The target is a magnesium transporter MgtE intracellular domain-containing protein from a Bacilli bacterium.

Target sequence: MDIKKIIPFLDDESLNLLVDKALEGKISESELVYALPFLSQEHITKVYQAIVEKRITFKIEVLLPFMSEALVEDLYSKVINKETDIIDEAVILPFLKPDKIKSMFINYINKL

Starting antibody Fv, numbered sequentially along each chain: VH: EVQLQESGAELMKPGASVKISCKATGYTDTDAYTEWIKQRPGHSLEWIGEIKISEGLTYYNEKVKGKVTFTADASSNTAYMQLSSLTSEDSAVYYCAREDGTIEYWGQGTTLTVSS VL: DIELTQSPATLSVTPGDSVSLSCRASQSVKKALHWYQQKSHESPRLLIKYIPFKLSGIPSRFSGSGSGTDFTLSINSVETEDFGVYFCQQTLTDPYTFGGGTKLDIK

Co-folded model of the target and the binder:
Amino acid sequence: MDIKKIIPFLDDESLNLLVDKALEGKISESELVYALPFLSQEHITKVYQAIVEKRITFKIEVLLPFMSEALVEDLYSKVINKETDIIDEAVILPFLKPDKIKSMFINYINKL
Amino acid sequence: EVQLQESGAELMKPGASVKISCKATGYTDTDAYTEWIKQRPGHSLEWIGEIKISEGLTYYNEKVKGKVTFTADASSNTAYMQLSSLTSEDSAVYYCAREDGTIEYWGQGTTLTVSS
Amino acid sequence: DIELTQSPATLSVTPGDSVSLSCRASQSVKKALHWYQQKSHESPRLLIKYIPFKLSGIPSRFSGSGSGTDFTLSINSVETEDFGVYFCQQTLTDPYTFGGGTKLDIK
């Protein structure tokens, strides 16, 4: 079965199964990448958490374009607080809103 | 670090056949398709088809059936496109492209000129 | 085959202008619509994969919108490096097809 050709036509139940198999390590990274544009934010959040918790080995960079603002901010916070080392903070910056970068900088400098 | 290197420019006579190569280095994804795209001077891009090297699975634009054949050599991570019965309408730049993660890599293009 | 019609064919602008490029499909392609940039003598470069998802490393001034049959690529405050030809592509249905392109020229 050519998963690339059928993913745009899958319903939510089928996408749930795909994500479940990805979390079990039974889906390749390329197969997940084909699905990413069609996944819900709930799916993206599950995959994000599994990567950050090192339950699966997908590259977090693959997920970044599809992550919500809240998830991108969570990732950045974890990296700058050294709670994870899965990605260089510089790679995250292009995905953060300028207002959020300003807020984070102001909070940082005021604690000095 | 993925790079796609295509074979060099070709000057061919009408009726001949040519085989264009697309070699990947640094490629980590075994399930990605290699896309083949044609661009005539002053024209848009035209999808020729694709090959999935790991399975030998091919899809062709119906407009090129009988003219184009895709093959691959998994050991050298190289895709090939053969064009037969060349005419002046086959004169174009031919690109290969494929994904690794969310990044799409393109070859530099192979210029094919068909003249008598 | 799904026909993609891009308009305008040529768009002449001054750096700093904001522009919108149109791509219309002959039938719905859902979100399977992509945008490429091609500069003179270069291979195409993918900007937007499956509207509206912008790829890593693409400047924030680029954005894509639309679904179904009507799509737009927007460039906020055009820079000199943005001049070139822009193509839309659909990958919902074989054969994959490209639009005719919009040339973005300096005025």

All structures and binding outcomes here are model predictions rather than measurements.

## Step 1

The first replacements are light-chain K30→Q/L92→M. K30, in CDR-L1, grazes target P8 and F9, while L92, in CDR-L3, rests against F9.

The predicted effect on binding is detrimental, so the starting sequence remains the working design. The variant cannot be placed reliably on the target. Flexible methionine may fit F9 less well than leucine, but the lost lysine charge could also matter.

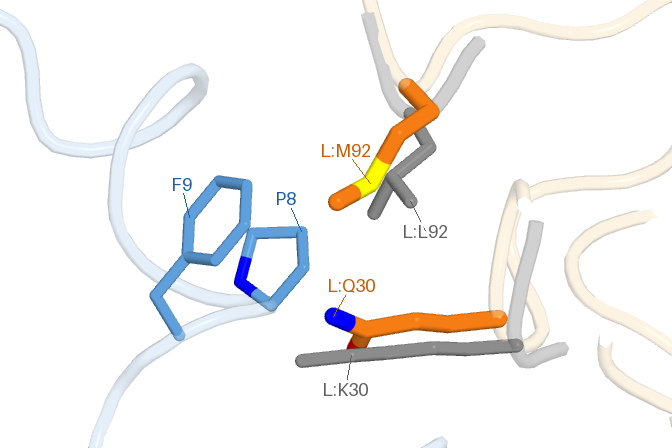
Light-chain K30→Q/L92→M near target P8 and F9, with old side chains gray, new ones orange and target residues blue. Dashes in these pictures mark polar contacts in a single prediction; a bond that most other predictions lack is treated as absent in the text.

## Step 2

This step combines heavy-chain D29→L/G101→S with light-chain K49→Q/Y50→I. D29 hydrogen-bonds to target S30, and G101 brushes V33 and V62. K49 has no lasting contact, while Y50, in CDR-L2, lies against target P37 and F38.

These replacements may render the binder less potent in the model, and they are dropped. No dependable complex emerges. Losing D29's hydrogen bond or Y50's broad aromatic face could each be responsible.

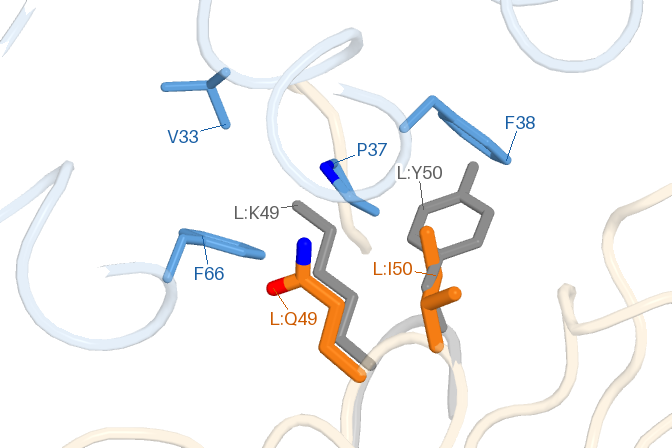
Light-chain K49→Q/Y50→I, laid onto the earlier design's pose, with target V33, P37, F38 and F66.

## Step 3

The replacements are light-chain S56→T/L92→Y. S56, in CDR-L2, only skims target F95, and L92 meets F9.

Once they are introduced, the binder is predicted to become weaker, and the working design stands. The binding geometry is uncertain. Tyrosine may be too bulky beside F9, although its effect cannot be separated from that of threonine.

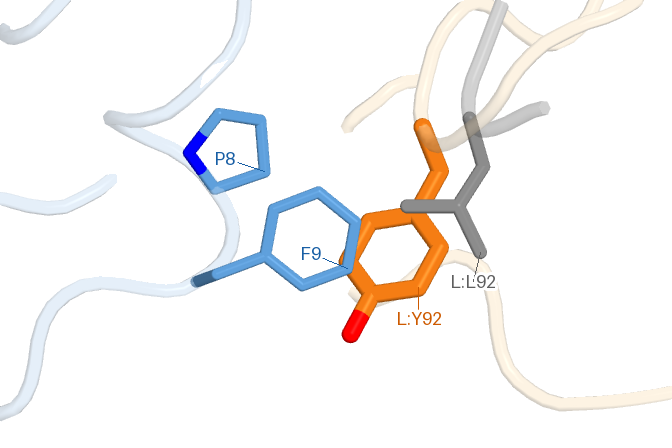
Light-chain L92→Y beside target P8 and F9.

## Step 4

Heavy-chain Y59→Q accompanies light-chain L92→D. Y59, in CDR-H2, hydrogen-bonds to target D2 and lies along K5, while L92 covers F9.

The computed effect is unfavorable, and neither is kept. The model finds no convincing placement. Glutamine lacks a ring to lay against the lysine's hydrocarbon stem, and aspartate is a poor partner for phenylalanine, so either could contribute.

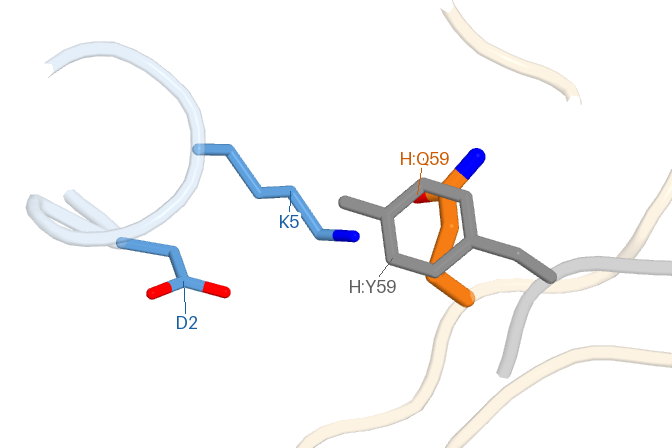
Heavy-chain Y59→Q with target D2 and K5.

## Step 5

Heavy-chain E99→W/T102→I alters CDR-H3. E99 makes only glancing contact with target Y34, and T102 sits against V62.

The pair is predicted to make the binder far more potent, and both enter the working design. W99 lies against target V33 and Y34, while I102 reaches K59 and E61 as well as V62. Heavy-chain D31 gains a hydrogen bond to target S30, and heavy-chain Y33 and Y59 settle against target Y34 and D2, respectively. The larger side chains probably bury more nonpolar surface, though neither can be credited alone.

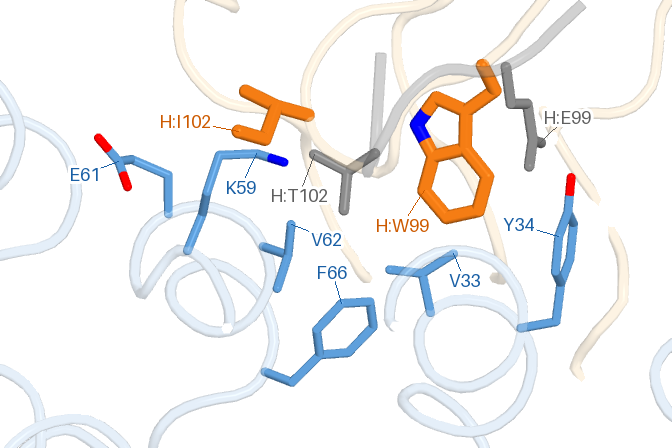
Heavy-chain E99→W/T102→I among target V33, Y34, K59, E61, V62 and F66.

## Step 6

Heavy-chain I102→Y joins light-chain P52→S/T93→L. I102 contacts target K59, E61 and V62. P52 has no persistent partner, and T93 grazes target F9.

With these in place, the modelled binder becomes weaker, so the step 5 design stays. The antibody repositions, leaving Y102 and S52 without stable contacts. L93 meets target P8, and light-chain Y50 and F53 gain contacts among target P65, F66 and F95. However, heavy-chain D31 loses its hydrogen bond, and light-chain K30 lets go of target F9 and the P8 backbone. The losses apparently outweigh the gains.

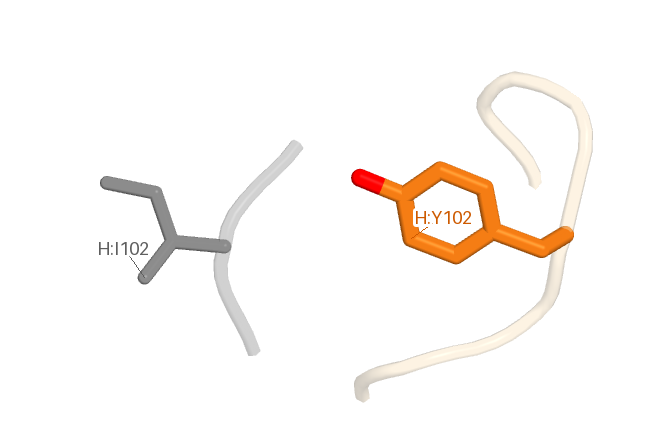
Heavy-chain I102→Y, with the old binder laid onto the new pose and no target residue near enough to draw.

## Step 7

Heavy-chain E50→W is combined with light-chain K31→Y/D94→W. E50 forms salt bridges with target K4 and K5, and D94 with K5. K31 hydrogen-bonds to the target's P37 backbone and leans on F38.

The predicted effect is strongly detrimental, and the set is discarded. No reliable complex is obtained. A likely reason is that bulky, neutral tryptophans displace the charge partners of the target lysines, although losing K31 may add to the cost.

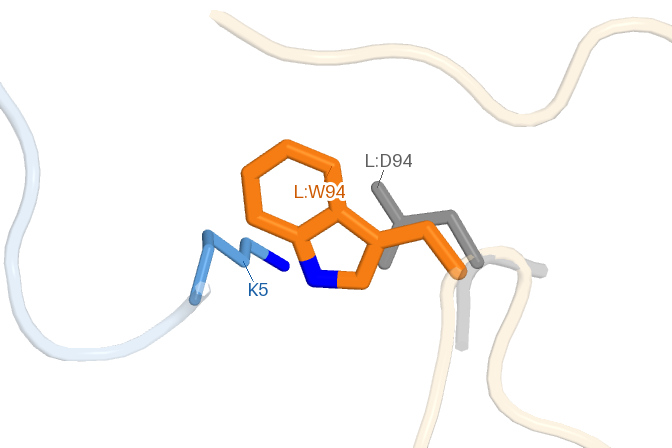
Light-chain D94→W, laid onto the earlier design's pose, beside target K5.

## Step 8

The replacements are heavy-chain E104→D, in CDR-H3, and light-chain P52→S, in CDR-L2. Neither original residue consistently touches the target.

The pair is expected to render the binder much less potent and is not retained. The variant's placement is uncertain, and the contacts do not explain the result. An indirect effect on loop shape is possible.

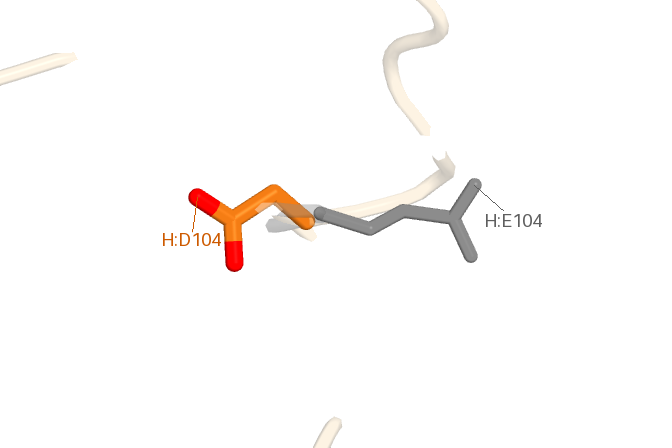
Heavy-chain E104→D, with no target residue near enough to draw.

## Step 9

Heavy-chain I53→M/I102→Y is combined with light-chain F53→L/T93→L. I53 has no stable contact, while I102 meets target K59, E61 and V62. F53 lies against target P37, P65 and F66, and T93 brushes F9.

Once these are introduced, the binder is predicted to become tighter, and all are carried forward. The antibody moves so that L53 meets target E61, V62 and F95, Y102 holds K59 and V62, and L93 reaches P8. M53 stays out of contact. Light-chain K30 moves its hydrogen bond from the target's P8 backbone to that of P37, and light-chain K31 gains target F66. Heavy-chain D31 and Y33 release target S30 and Y34.

Y102 and L93 also appeared in step 6, so their value seems to depend on context. The smaller L53 may permit a better seating.

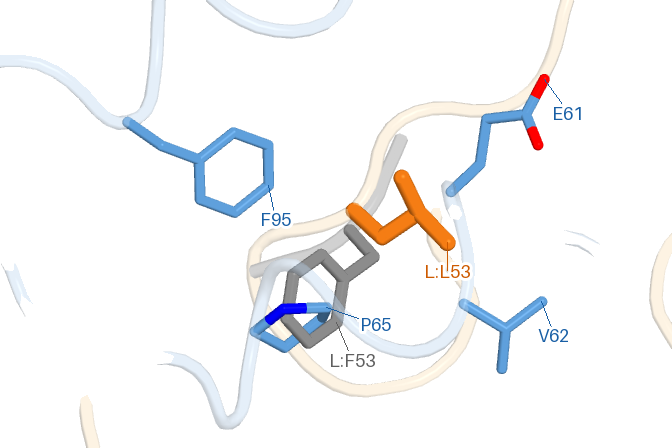
Light-chain F53→L, with the old binder laid onto the new pose, near target E61, V62, P65 and F95.

## Step 10

Heavy-chain Y59→R accompanies light-chain Y50→K/L53→M/L92→D. Y59 engages target D2 and K5, and Y50 covers V33 and F66. L53 touches target E61, V62 and F95, while L92 now rests on P37 and F38.

The computed effect is severely unfavorable, leaving the step 9 design in place. The model cannot settle on a complex. K50 and D92 bring charges to nonpolar surfaces, and R59 could repel target K5, so several causes are plausible.

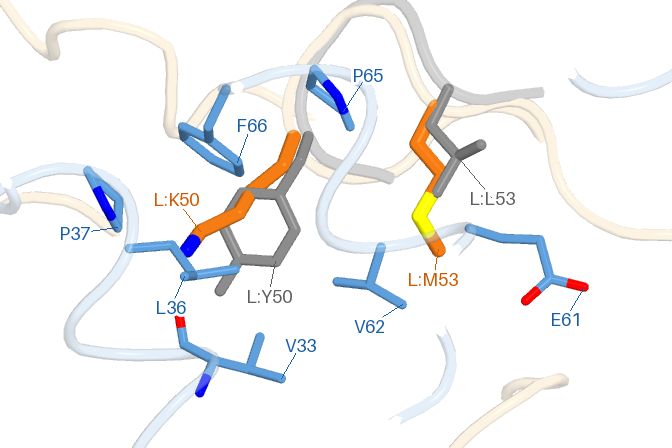
Light-chain Y50→K/L53→M, laid onto the earlier design's pose, with target V33, L36, P37, E61, V62, P65 and F66.

## Step 11

Heavy-chain T58→P is paired with light-chain P52→S. T58, in CDR-H2, has no lasting contact, while P52 now sits against target P65 and F95.

The pair may render the binder more potent, as modelled, and both join the working design. P58 stays off the target, and S52 only skims P65 and F95. Light-chain Y50 gains target P65, but heavy-chain W99 loses V33 and Y34, and light-chain K30 loses its backbone hydrogen bond. These contacts do not readily explain the gain, which may reflect loop conformation. Given steps 6 and 8, serine is not helpful in every combination.

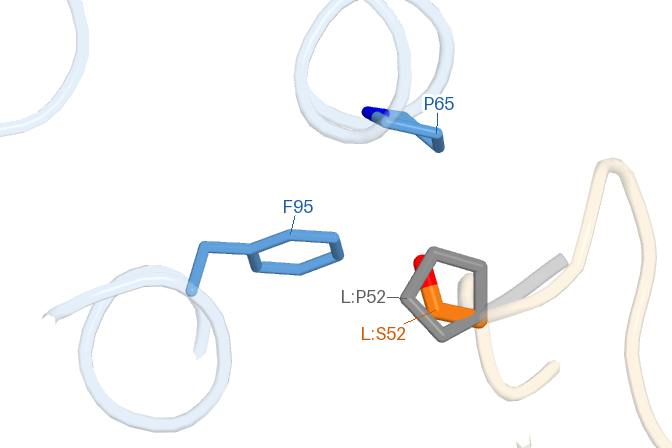
Light-chain P52→S next to target P65 and F95.

## Step 12

The replacements are heavy-chain D31→L/Y59→W. D31, in CDR-H1, hydrogen-bonds to target S28 but lies near the like-charged E31. Y59 hydrogen-bonds to target D2 and lies against D2 and K5.

With both introduced, the binder is predicted to become weaker, and they are set aside. L31 has no stable contact, W59 reproduces tyrosine's interactions, and heavy-chain W99 regains target Y34. The lost hydrogen bond may outweigh the relief of repulsion, or tryptophan may fit less comfortably.

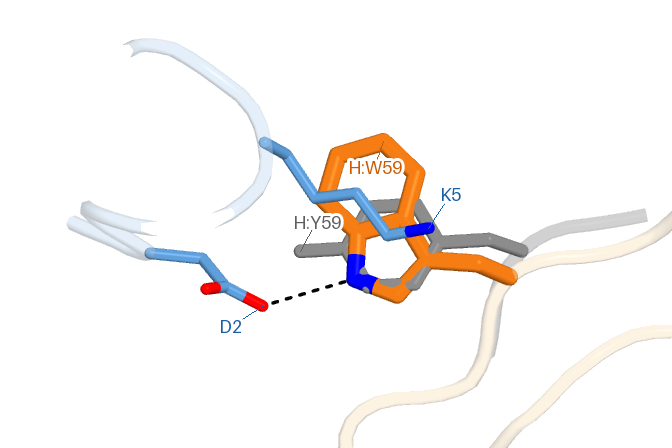
Heavy-chain Y59→W with target D2 and K5.

## Step 13

Heavy-chain T34→S accompanies light-chain L92→I. T34, in CDR-H1, does not engage the target, and L92 touches F38.

The predicted effect is about neutral, so the working design is unchanged. S34 remains out of contact, I92 meets target P37 and F38, and heavy-chain K52 gains a salt bridge to target D2. Isoleucine probably does much the same job as leucine, and added contacts need not bring a net benefit.

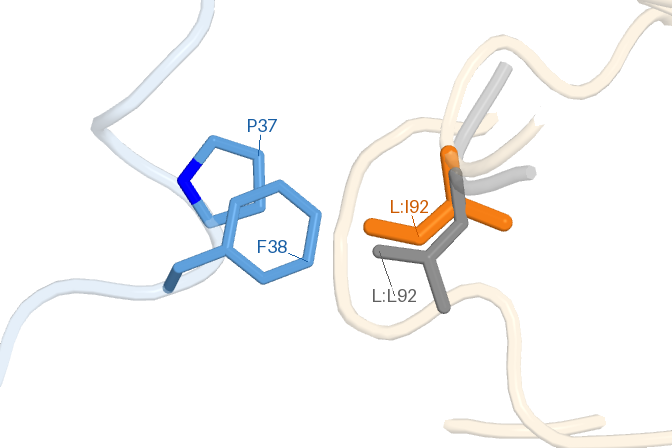
Light-chain L92→I with target P37 and F38.

## Step 14

Heavy-chain I103→D is combined with light-chain I51→V/L92→V. I103, in CDR-H3, and I51, in CDR-L2, lack persistent contacts, while L92 rests on target F38.

The set is expected to make the binder more potent, and all of it is adopted. V92 keeps F38, and D103 and V51 remain off the target. Heavy-chain W99 recovers target V33 and Y34, and light-chain Y50 gains P37, although heavy-chain E35 loses its salt bridge to target K4. Smaller side chains may let the neighboring aromatic rings seat more closely.

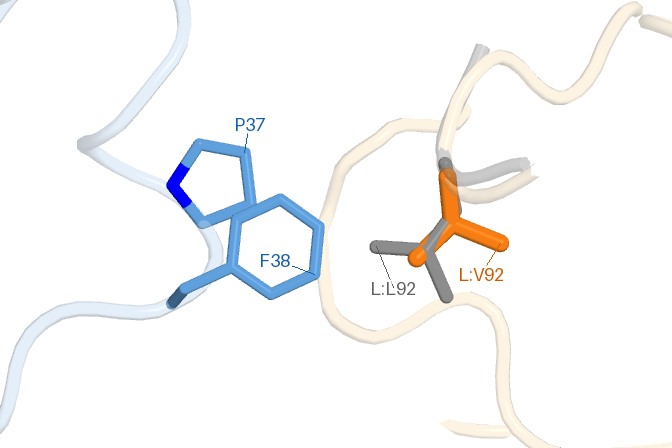
Light-chain L92→V with target P37 and F38.

## Step 15

Heavy-chain D29→S/T34→S alters CDR-H1. Neither residue holds a contact in the working design.

Once these are introduced, the modelled binder is neither appreciably tighter nor weaker, and they are not kept. Neither serine engages the target. D29's original hydrogen bond to target S30 is already gone, so there is probably little to lose.

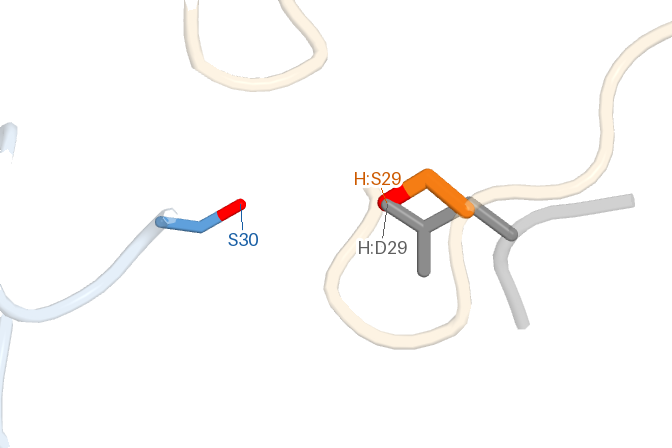
Heavy-chain D29→S near target S30.

## Step 16

Heavy-chain M53→E/W99→D/Y102→T joins light-chain V92→I. M53 has no stable contact. W99 covers target V33 and Y34, Y102 meets K59 and V62, and V92 touches F38.

The computed effect is roughly neutral, and the working design stands. E53 stays out of contact, D99 grazes target K4 and Y34, T102 moves to E29, and I92 keeps F38. Attraction between D99 and K4 might offset some lost packing, but the contacts do not fully explain this tolerance. The large CDR-H3 rings appear replaceable in this background.

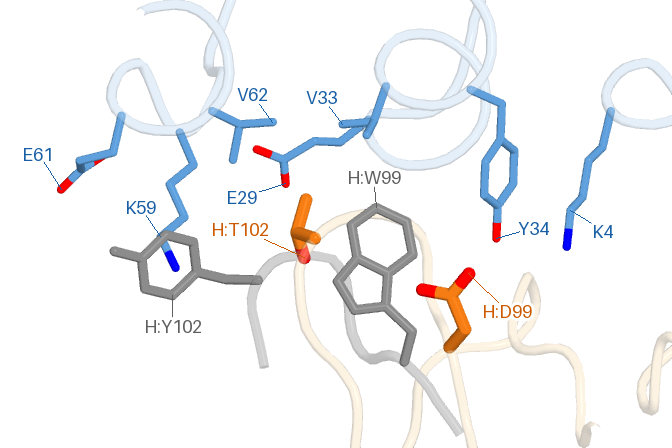
Heavy-chain W99→D/Y102→T with target K4, E29, V33, Y34, K59, E61 and V62.

## The resulting design

The best design is that of step 14, predicted to bind far better than the start through a confidently modelled interface. It carries heavy-chain I53→M/T58→P/E99→W/T102→Y/I103→D and light-chain I51→V/P52→S/F53→L/L92→V/T93→L.

Final sequence: VH: EVQLQESGAELMKPGASVKISCKATGYTDTDAYTEWIKQRPGHSLEWIGEIKMSEGLPYYNEKVKGKVTFTADASSNTAYMQLSSLTSEDSAVYYCARWDGYDEYWGQGTTLTVSS VL: DIELTQSPATLSVTPGDSVSLSCRASQSVKKALHWYQQKSHESPRLLIKYVSLKLSGIPSRFSGSGSGTDFTLSINSVETEDFGVYFCQQTVLDPYTFGGGTKLDIK

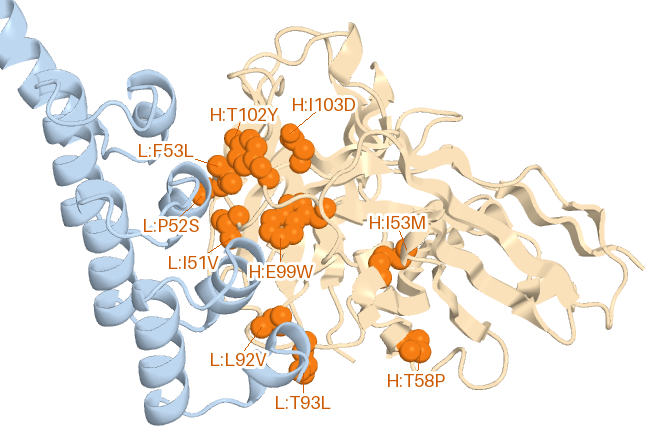
The final complex, with the target pale blue, the binder pale orange and side chains that differ from the start shown as orange spheres.

## What the target wants

At target D2, K4 and K5, the predictions favor acids and tyrosines. Heavy-chain E50 pairs with both lysines and light-chain D94 with K5, while heavy-chain Y33 and Y59 hydrogen-bond to D2 and lie along the lysine stems.

Across the nonpolar surface, they favor aromatic and aliphatic side chains. Light-chain Y50 spans target V33, P37, V62, P65 and F66. Light-chain L53 meets target E61 and V62, and light-chain V92 and L93 meet F38 and F9, respectively. Light-chain K30, K31 and A32 add packing around target P37, F38 and F66, with K31 also hydrogen-bonding to the P65 backbone. Large hydrophobic residues at heavy-chain 99 and 102 accompany the greatest predicted gain, though smaller polar ones are tolerated in a later combination.

The predictions argue against removing the acids facing K4 and K5, replacing light-chain Y50 or heavy-chain Y59, or placing a charge at light-chain 92, where valine, leucine and isoleucine all serve. Because every step changes several residues together, these preferences are inferences, and each may depend on how the antibody sits on the target.